The starting design is an 89-residue helical minibinder that lays its first helix against the strands and loops of a putative Se/S carrier protein-like domain-containing protein from Bacillota. Every structure and every effect on binding described here is predicted by computation, and none is measured.

Target sequence: MQEYGVVLFYSTHEAMKAEKLAKEAQLNVRIIPTPEKIHASCGFSLKYELAEEAALCARLLQAEVQAEGFYHVKREGLKTEYELREDL

Starting binder: SKLEEAFDRFLDLLDMLGQNEERLEEEAERLKKKGRKRAYRDMKEVVKAYKEMKKAKSEKEQERIFEKRFPEENSRERLLALMEAIFNQ

The two are predicted to dock like this:
């Protein structure tokens, strides 16, 4: 069982900028295609470690990169559950 | 591990398609209609892997199936690059 975060962006440009900022801060992130079950404006999202969520959010805020939304994901192989995080 | 990372990327790409066997078959058929024979064969192997994984009882067994069907690191990287190129268009 894996748990991780997925942050959504309004455009591919913003997703790529977020990835660059996160990697410069040595956070473990990866651009992924947006899961079909997640409603998003952009087909690319950033997968991140939940333990690093606060650091990621701080970097996005500092750089004025606007996230469209955050999901927490629980995955066990082919079984994946998505939880929208309205508090983020 | 590199196997764990590759399997994780494979799952991400399947999630993009909603874990839908019919959509995987449609992508394979598009490649066939475009005359991309090698890519078609590779995508048919993805469909076969997905079908076998659906029958498995656990994530560990699903990862073993992935490793069995795509045993070489270079083969896995080429397959994932193909899936990314096809699915992210």
């Amino acid at each position: 069982m894996q748990e991780y975060g997925v942050v959504l962006f309004y455009s591919t440009h913003e997703a790529m900028k977020a990835e660059k900022l996160a990697k410069e801060a040595q956070l473990n992130v990866r651009i992924i295609p947006t899961p079909e079950k997640i409603h998003a404006s952009c087909g690319f999202s950033l997968k991140y470690e939940l333990a690093e969520e606060a650091a990621l959010c701080a970097r996005l805020l500092q750089a004025e990169v606007q996230a469209e939304g955050f999901y927490h994901v629980k995955r066990e192989g082919l079984k994946t559950e998505y939880e929208l995080r309205e508090d983020l | 591990s590199k196997l764990e990372e590759a399997f994780d990327r494979f799952l991400d790409l399947l999630d993009m398609l909603g874990q839908n066997e019919e959509r995987l078959e449609e992508e394979a058929e598009r490649l066939k209609k475009k005359g991309r024979k090698r890519a078609y064969r590779d995508m048919k192997e993805v469909v076969k892997a997905y079908k076998e994984m659906k029958k498995a009882k656990s994530e560990k067994e699903q990862e073993r199936i992935f490793e069995k069907r795509f045993p070489e690191e270079n083969s896995r990287e080429r397959l994932l690059a193909l899936m990314e190129a096809i699915f992210n268009q």

Along the binder's first helix, Asp8 and Asp12 form salt bridges with a basic patch made of the target's Arg30, Lys47 and Arg75. Binder Asp15 also pairs with Arg75, while its neighbours Leu13 and Met16 rest on target Pro33. The target loop carrying Gly77 and Leu78 is met by the binder's Leu11, Gln19, Tyr50, Met53, Glu59 and Gln62. Each variant is made from, and compared with, the best design so far, called the template.

Swapping the binder's aspartate 8 to glutamine is predicted to weaken binding greatly. Glutamine still hydrogen-bonds to target Arg75, but without a charge it cannot keep the salt bridges to the basic patch. The binder also shifts, so that its Asp12 parts from target Arg30 and its Asp15 loses a backbone hydrogen bond to target Glu36. The aspartate seems to help position the whole helix, and it stays.

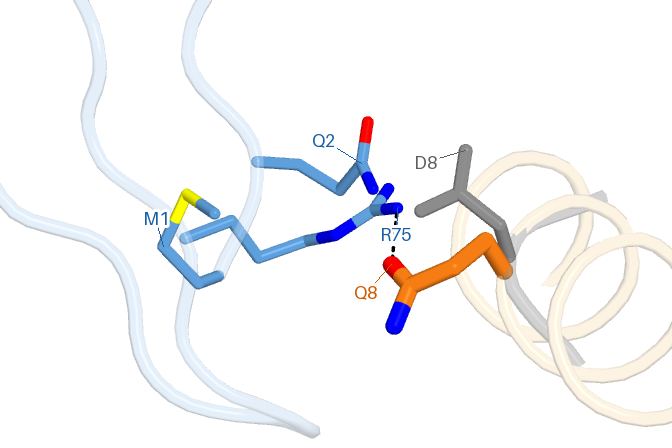
Aspartate 8 to glutamine near target Gln2 and Arg75, with the old binder laid onto the new pose, the old side chain gray, the new one orange and target residues blue. Only one of the repeated predictions is pictured each time, with dashes for its possible hydrogen bonds; a bond that most other predictions lack is treated as absent in the text.

With glutamate 59 changed to valine, the design scores about level with the template, which is retained. From the fourth helix, the glutamate hydrogen-bonds to the target's Gln2 and Met1 backbone and lies against its Glu76 and Gly77. Valine keeps only the packing. The hydrogen bonds apparently add little, as is common where water can take a polar partner's place.

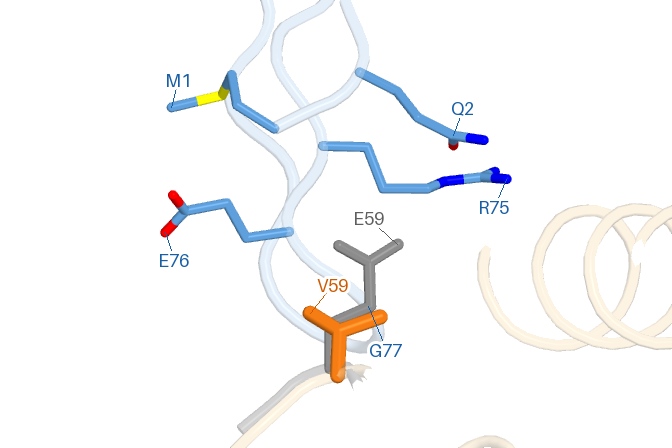
Glutamate 59 to valine, beside target Met1, Gln2, Glu76 and Gly77.

A variant combining aspartate 8 to glutamate with leucine 11 to arginine is predicted to bind much more weakly. The longer acid keeps the salt bridge to target Lys47 but loses its links to Gln2, Arg30 and Arg75. The arginine, replacing a leucine that lies against target Arg75 and Gly77, gains a hydrogen bond to the Gly77 backbone but brings its positive charge close to Arg75. Either swap could spoil the match with the basic patch, and neither is kept.

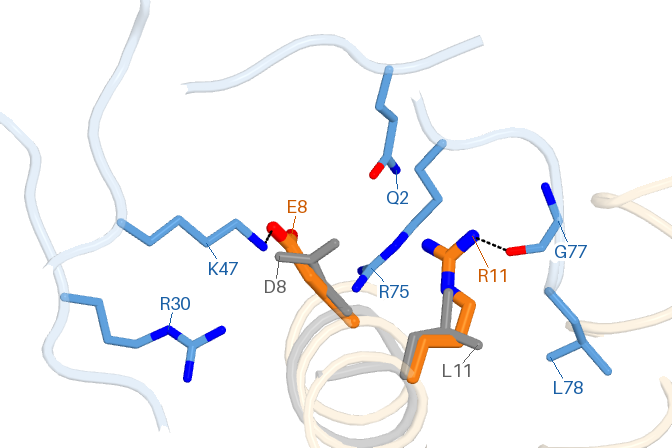
Aspartate 8 to glutamate and leucine 11 to arginine, with target Arg30, Lys47, Arg75 and Gly77.

When arginine 9 is swapped to valine, the modelled interaction gets stronger. The arginine sits on the first helix close to target Arg30, whereas the small, neutral valine only grazes that residue. Relief of charge repulsion is a plausible reason, although other contacts change too: binder Met83 settles on target Pro33, and new like-charge approaches arise between binder Glu59 and target Glu76 and between binder Arg76 and target Arg30. This variant becomes the template.

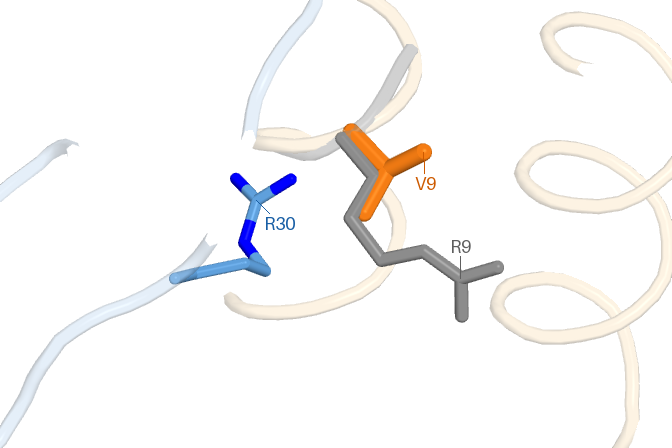
Arginine 9 to valine, next to target Arg30.

Arginine 23 to lysine, together with glutamate 59 to arginine, is expected to help. On the second helix, the lysine forms a salt bridge with target Glu36, which the old arginine hardly reaches. At position 59, arginine still lies against target Glu76 and Gly77, giving up a hydrogen bond to the target's Met1 backbone but no longer setting one acid beside another. Both swaps improve the pairing of charges, so the credit cannot be assigned to either alone, and both are carried forward.

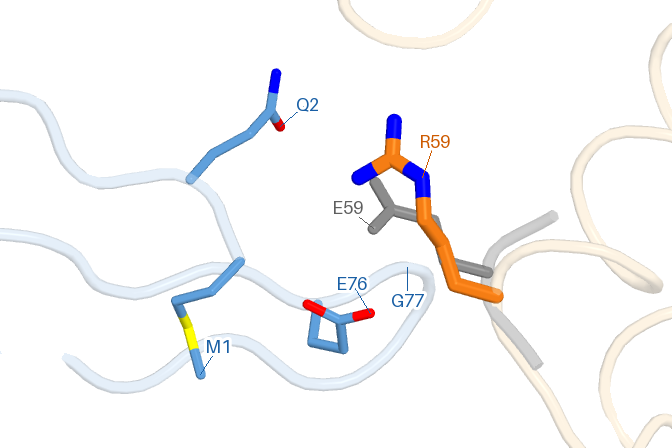
Glutamate 59 to arginine, with target Met1, Gln2, Glu76 and Gly77.

The pairing of aspartate 8 to serine with lysine 44 to arginine scores far below the template and is set aside. In this template Asp8 hydrogen-bonds to target Gln2. Serine bonds to target Lys47 instead, and binder Phe87 loses its contact with target Phe44. Position 44 of the binder, on the third helix, has no lasting contact with the target in either form. Suspicion therefore falls on removing an acid near the basic patch, though the two swaps are not tested apart.

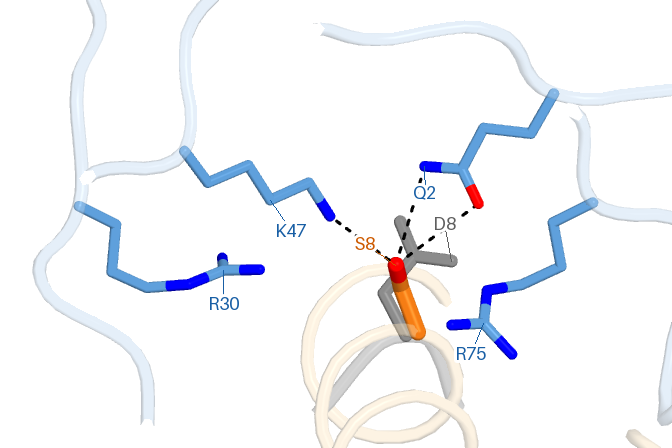
Aspartate 8 to serine, among target Gln2, Arg30, Lys47 and Arg75.

Changing tyrosine 50 to leucine leaves predicted binding essentially unchanged. Both side chains reach from the third helix to target Leu78, which suggests that a nonpolar surface serves here with or without an aromatic ring. A hydrogen bond between binder Asp15 and target Tyr82 disappears at no evident net cost. The template keeps its tyrosine.

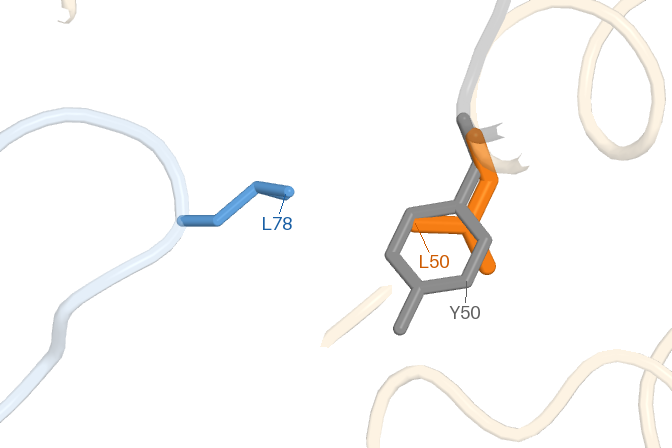
Tyrosine 50 to leucine, against target Leu78.

Phenylalanine 87 to tyrosine is expected to hurt badly. In the template, this ring on the fifth helix lies against the target's Gly43 and Phe44. The variant cannot be placed reliably on the target, so its contacts are unknown. One possibility is that the added hydroxyl finds neither room nor a hydrogen-bond partner in a close nonpolar contact. Phenylalanine remains.

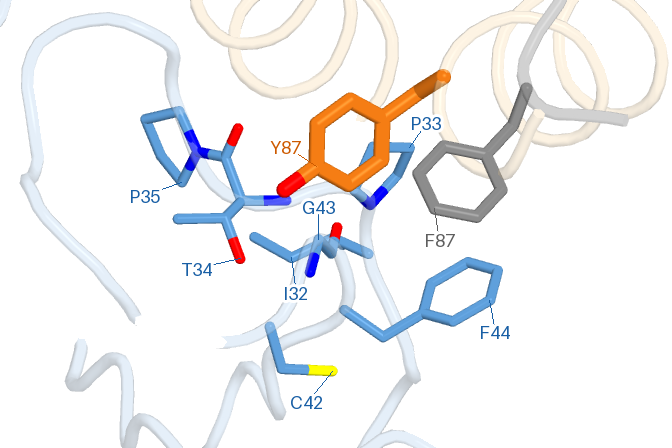
Phenylalanine 87 to tyrosine, laid onto the earlier design's pose near target Pro33, Gly43 and Phe44.

The modelled interaction becomes much weaker when methionine 16 is changed to arginine, and the swap is dropped. Both residues touch target Pro33, but contacts change across the interface: binder Asp12 and Leu13 gain packing, while binder Asp15 loses its bond to target Tyr82 and binder Met53 leaves target Leu78. A long, charged side chain may be hard to accommodate against the nonpolar proline ring without disturbing the fit elsewhere.

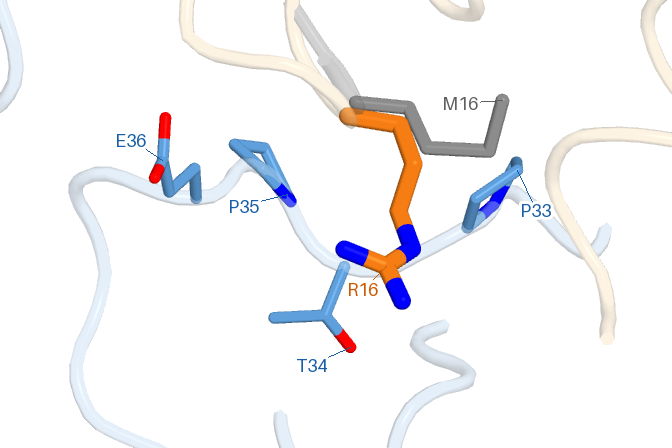
Methionine 16 to arginine, along the target segment from Pro33 to Glu36.

Lengthening aspartate 15 to glutamate makes no clear difference to predicted binding. Glutamate preserves the backbone hydrogen bond to target Glu36, the salt bridge to Arg75 and the hydrogen bond to Tyr82, and it also touches and hydrogen-bonds to target Thr80. The added contacts may be offset by the cost of ordering a more flexible side chain. Aspartate stays in the template.

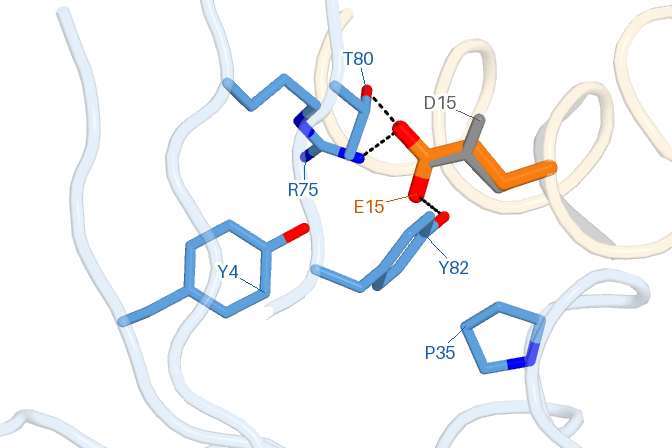
Aspartate 15 to glutamate, with target Arg75, Thr80 and Tyr82.

A variant carrying leucine 11 to glutamine and methionine 53 to threonine is predicted to bind far more weakly, and it is not taken further. In the template, Leu11 covers target Arg75 and Gly77, and Met53 meets target Leu78. No trustworthy arrangement of the complex emerges after the swaps. Both put a more polar residue around the same target loop, so lost hydrophobic packing is a likely cause, with each swap's share unknown.

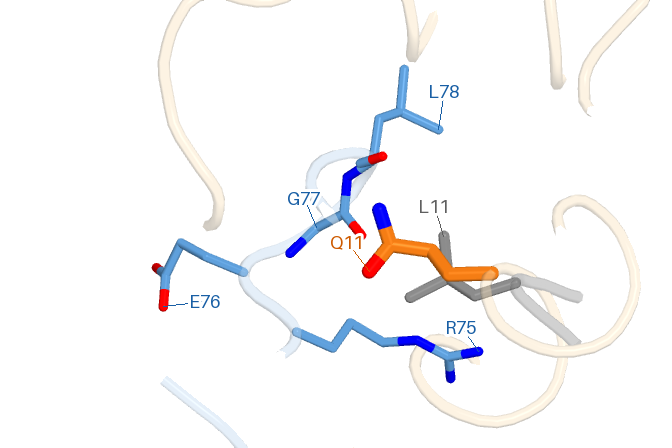
Leucine 11 to glutamine, laid onto the earlier design's pose beside target Arg75 to Leu78.

Swapping aspartate 15 to phenylalanine is predicted to weaken binding sharply, so the template stands. A phenyl ring can replace neither the salt bridge to target Arg75 nor the hydrogen bond to target Tyr82. This polar site probably suits it poorly, although the variant has no dependable bound structure in which to check.

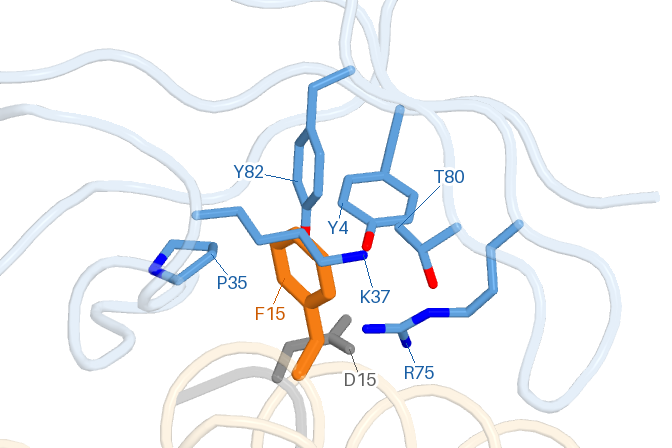
Aspartate 15 to phenylalanine, laid onto the earlier design's pose near target Pro35, Arg75, Thr80 and Tyr82.

Aspartate 15 to tryptophan also scores far below the template and is discarded. Its placement on the target is again uncertain. The indole can donate a hydrogen bond, but it is bulky and offers target Arg75 no countercharge. With glutamate tolerated and both aromatics disfavored, the position appears to need negative charge, modest size or both.

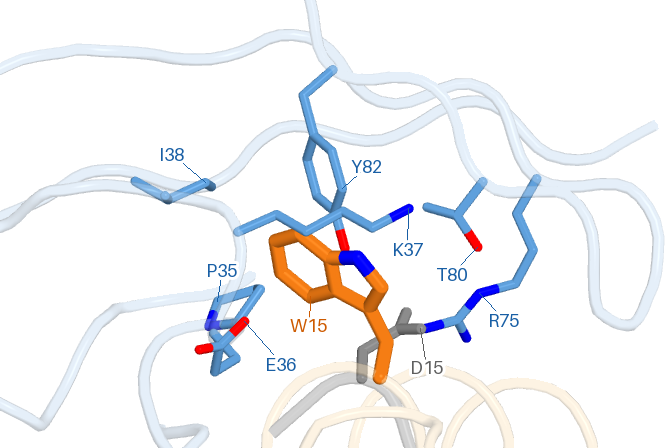
Aspartate 15 to tryptophan, laid onto the earlier design's pose near target Glu36, Lys37, Arg75 and Tyr82.

With glutamine 19 changed to tryptophan, binding is expected to suffer heavily. The glutamine, in the loop after the first helix, both rests against target Leu78 and hydrogen-bonds to its backbone. Tryptophan keeps the packing without the bond, and binder Arg59 comes away from target Gly77. A larger surface seems a poor substitute for that backbone bond, and glutamine is retained.

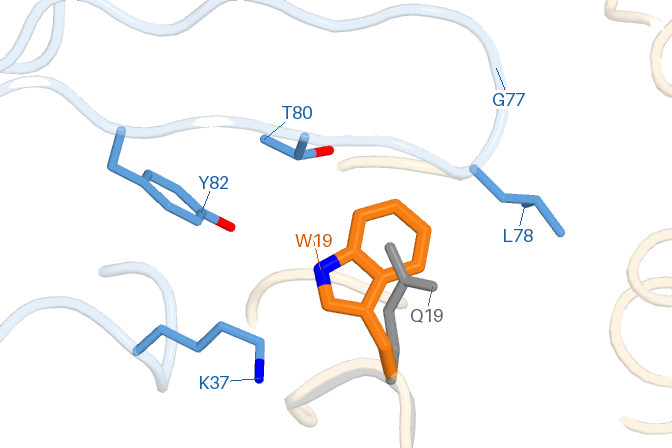
Glutamine 19 to tryptophan, with target Gly77, Leu78 and Thr80.

The variant with methionine 16 changed to alanine is predicted to bind more tightly and becomes the template. Alanine still reaches target Pro33 with its single methyl group. Binder Asp15 gains a hydrogen bond to target Thr80, while binder Lys23 loses its salt bridge to target Glu36 and binder Phe87 its contact with target Gly43. These exchanges do not by themselves explain the gain, but a small side chain may let the helix sit more comfortably against the proline.

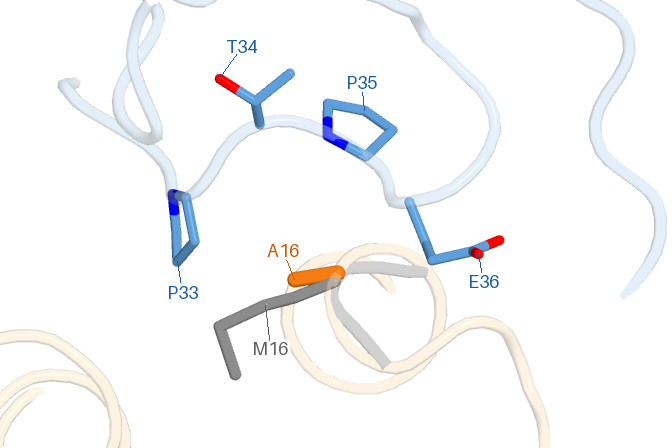
Methionine 16 to alanine, beside target Pro33, Thr34, Pro35 and Glu36.

Alanine 16 to leucine, combined with arginine 76 to methionine, makes the modelled interaction far weaker. Leucine still contacts target Pro33. On the fifth helix, methionine removes a positive charge near target Arg30 but finds no stable contact of its own. Salt bridges form from binder Asp8 to target Arg75 and from binder Lys23 to target Glu36, yet binder Asp12 loses target Lys47, binder Asp15 loses target Thr80, and binder Arg59 leaves target Glu76. Renewed bulk at position 16 would fit the earlier results there, although the second swap may contribute. Neither is adopted.

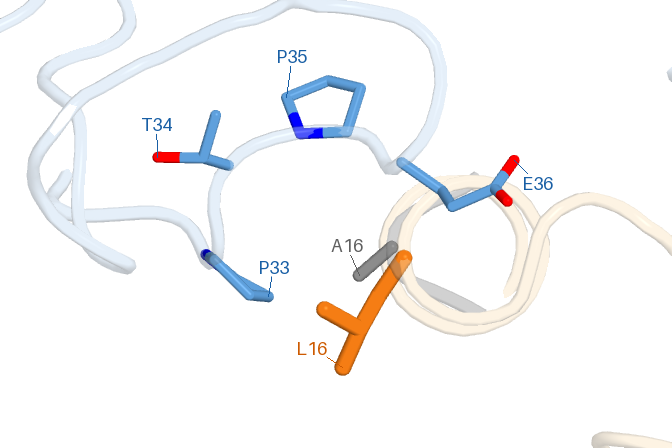
Alanine 16 to leucine, facing target Pro33 to Glu36.

The best design overall carries arginine 9 to valine, methionine 16 to alanine, arginine 23 to lysine and glutamate 59 to arginine. It is predicted to bind far more tightly than the starting design, and its interface is modelled with confidence.

Final binder: SKLEEAFDVFLDLLDALGQNEEKLEEEAERLKKKGRKRAYRDMKEVVKAYKEMKKAKSRKEQERIFEKRFPEENSRERLLALMEAIFNQ

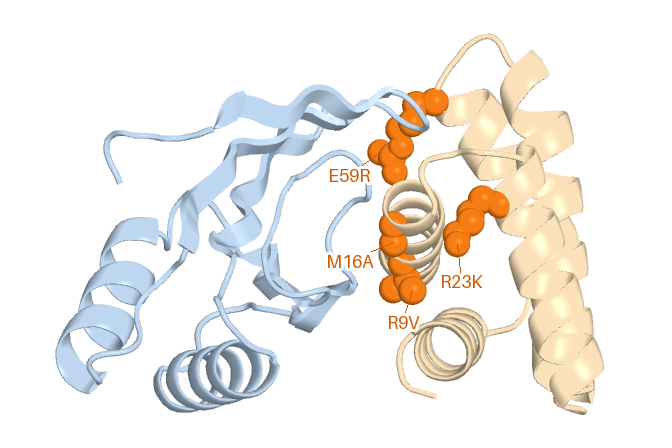
The whole final complex, with the target pale blue, the binder pale orange and the side chains that differ from the start as orange spheres.

Against this target, the predictions favor a first helix that turns acids toward the target's Arg30, Lys47 and Arg75. Aspartate is preferred at binder position 8, and either aspartate or glutamate serves at 15. Binder Asp12, though never varied, pairs with all three basic residues in the final model. Beside these acids, a small neutral residue is favored at 9 and alanine at 16, where the helix meets target Pro33.

Around the target's Gly77 and Leu78, the models favor nonpolar packing from binder Leu11, Met53 and either tyrosine or leucine at 50, with binder Gln19 and the untested Gln62 bonding to the loop's backbone. Binder Phe87 covers target Pro33 and Phe44, and lysine at 23 with arginine at 59 is favored as a pair near the target's acids. The changes expected to hurt are those that put positive charge by the basic patch or strip acid from it, place aromatics at binder positions 15 or 19, put a large side chain at 16, or add a hydroxyl to the ring at 87.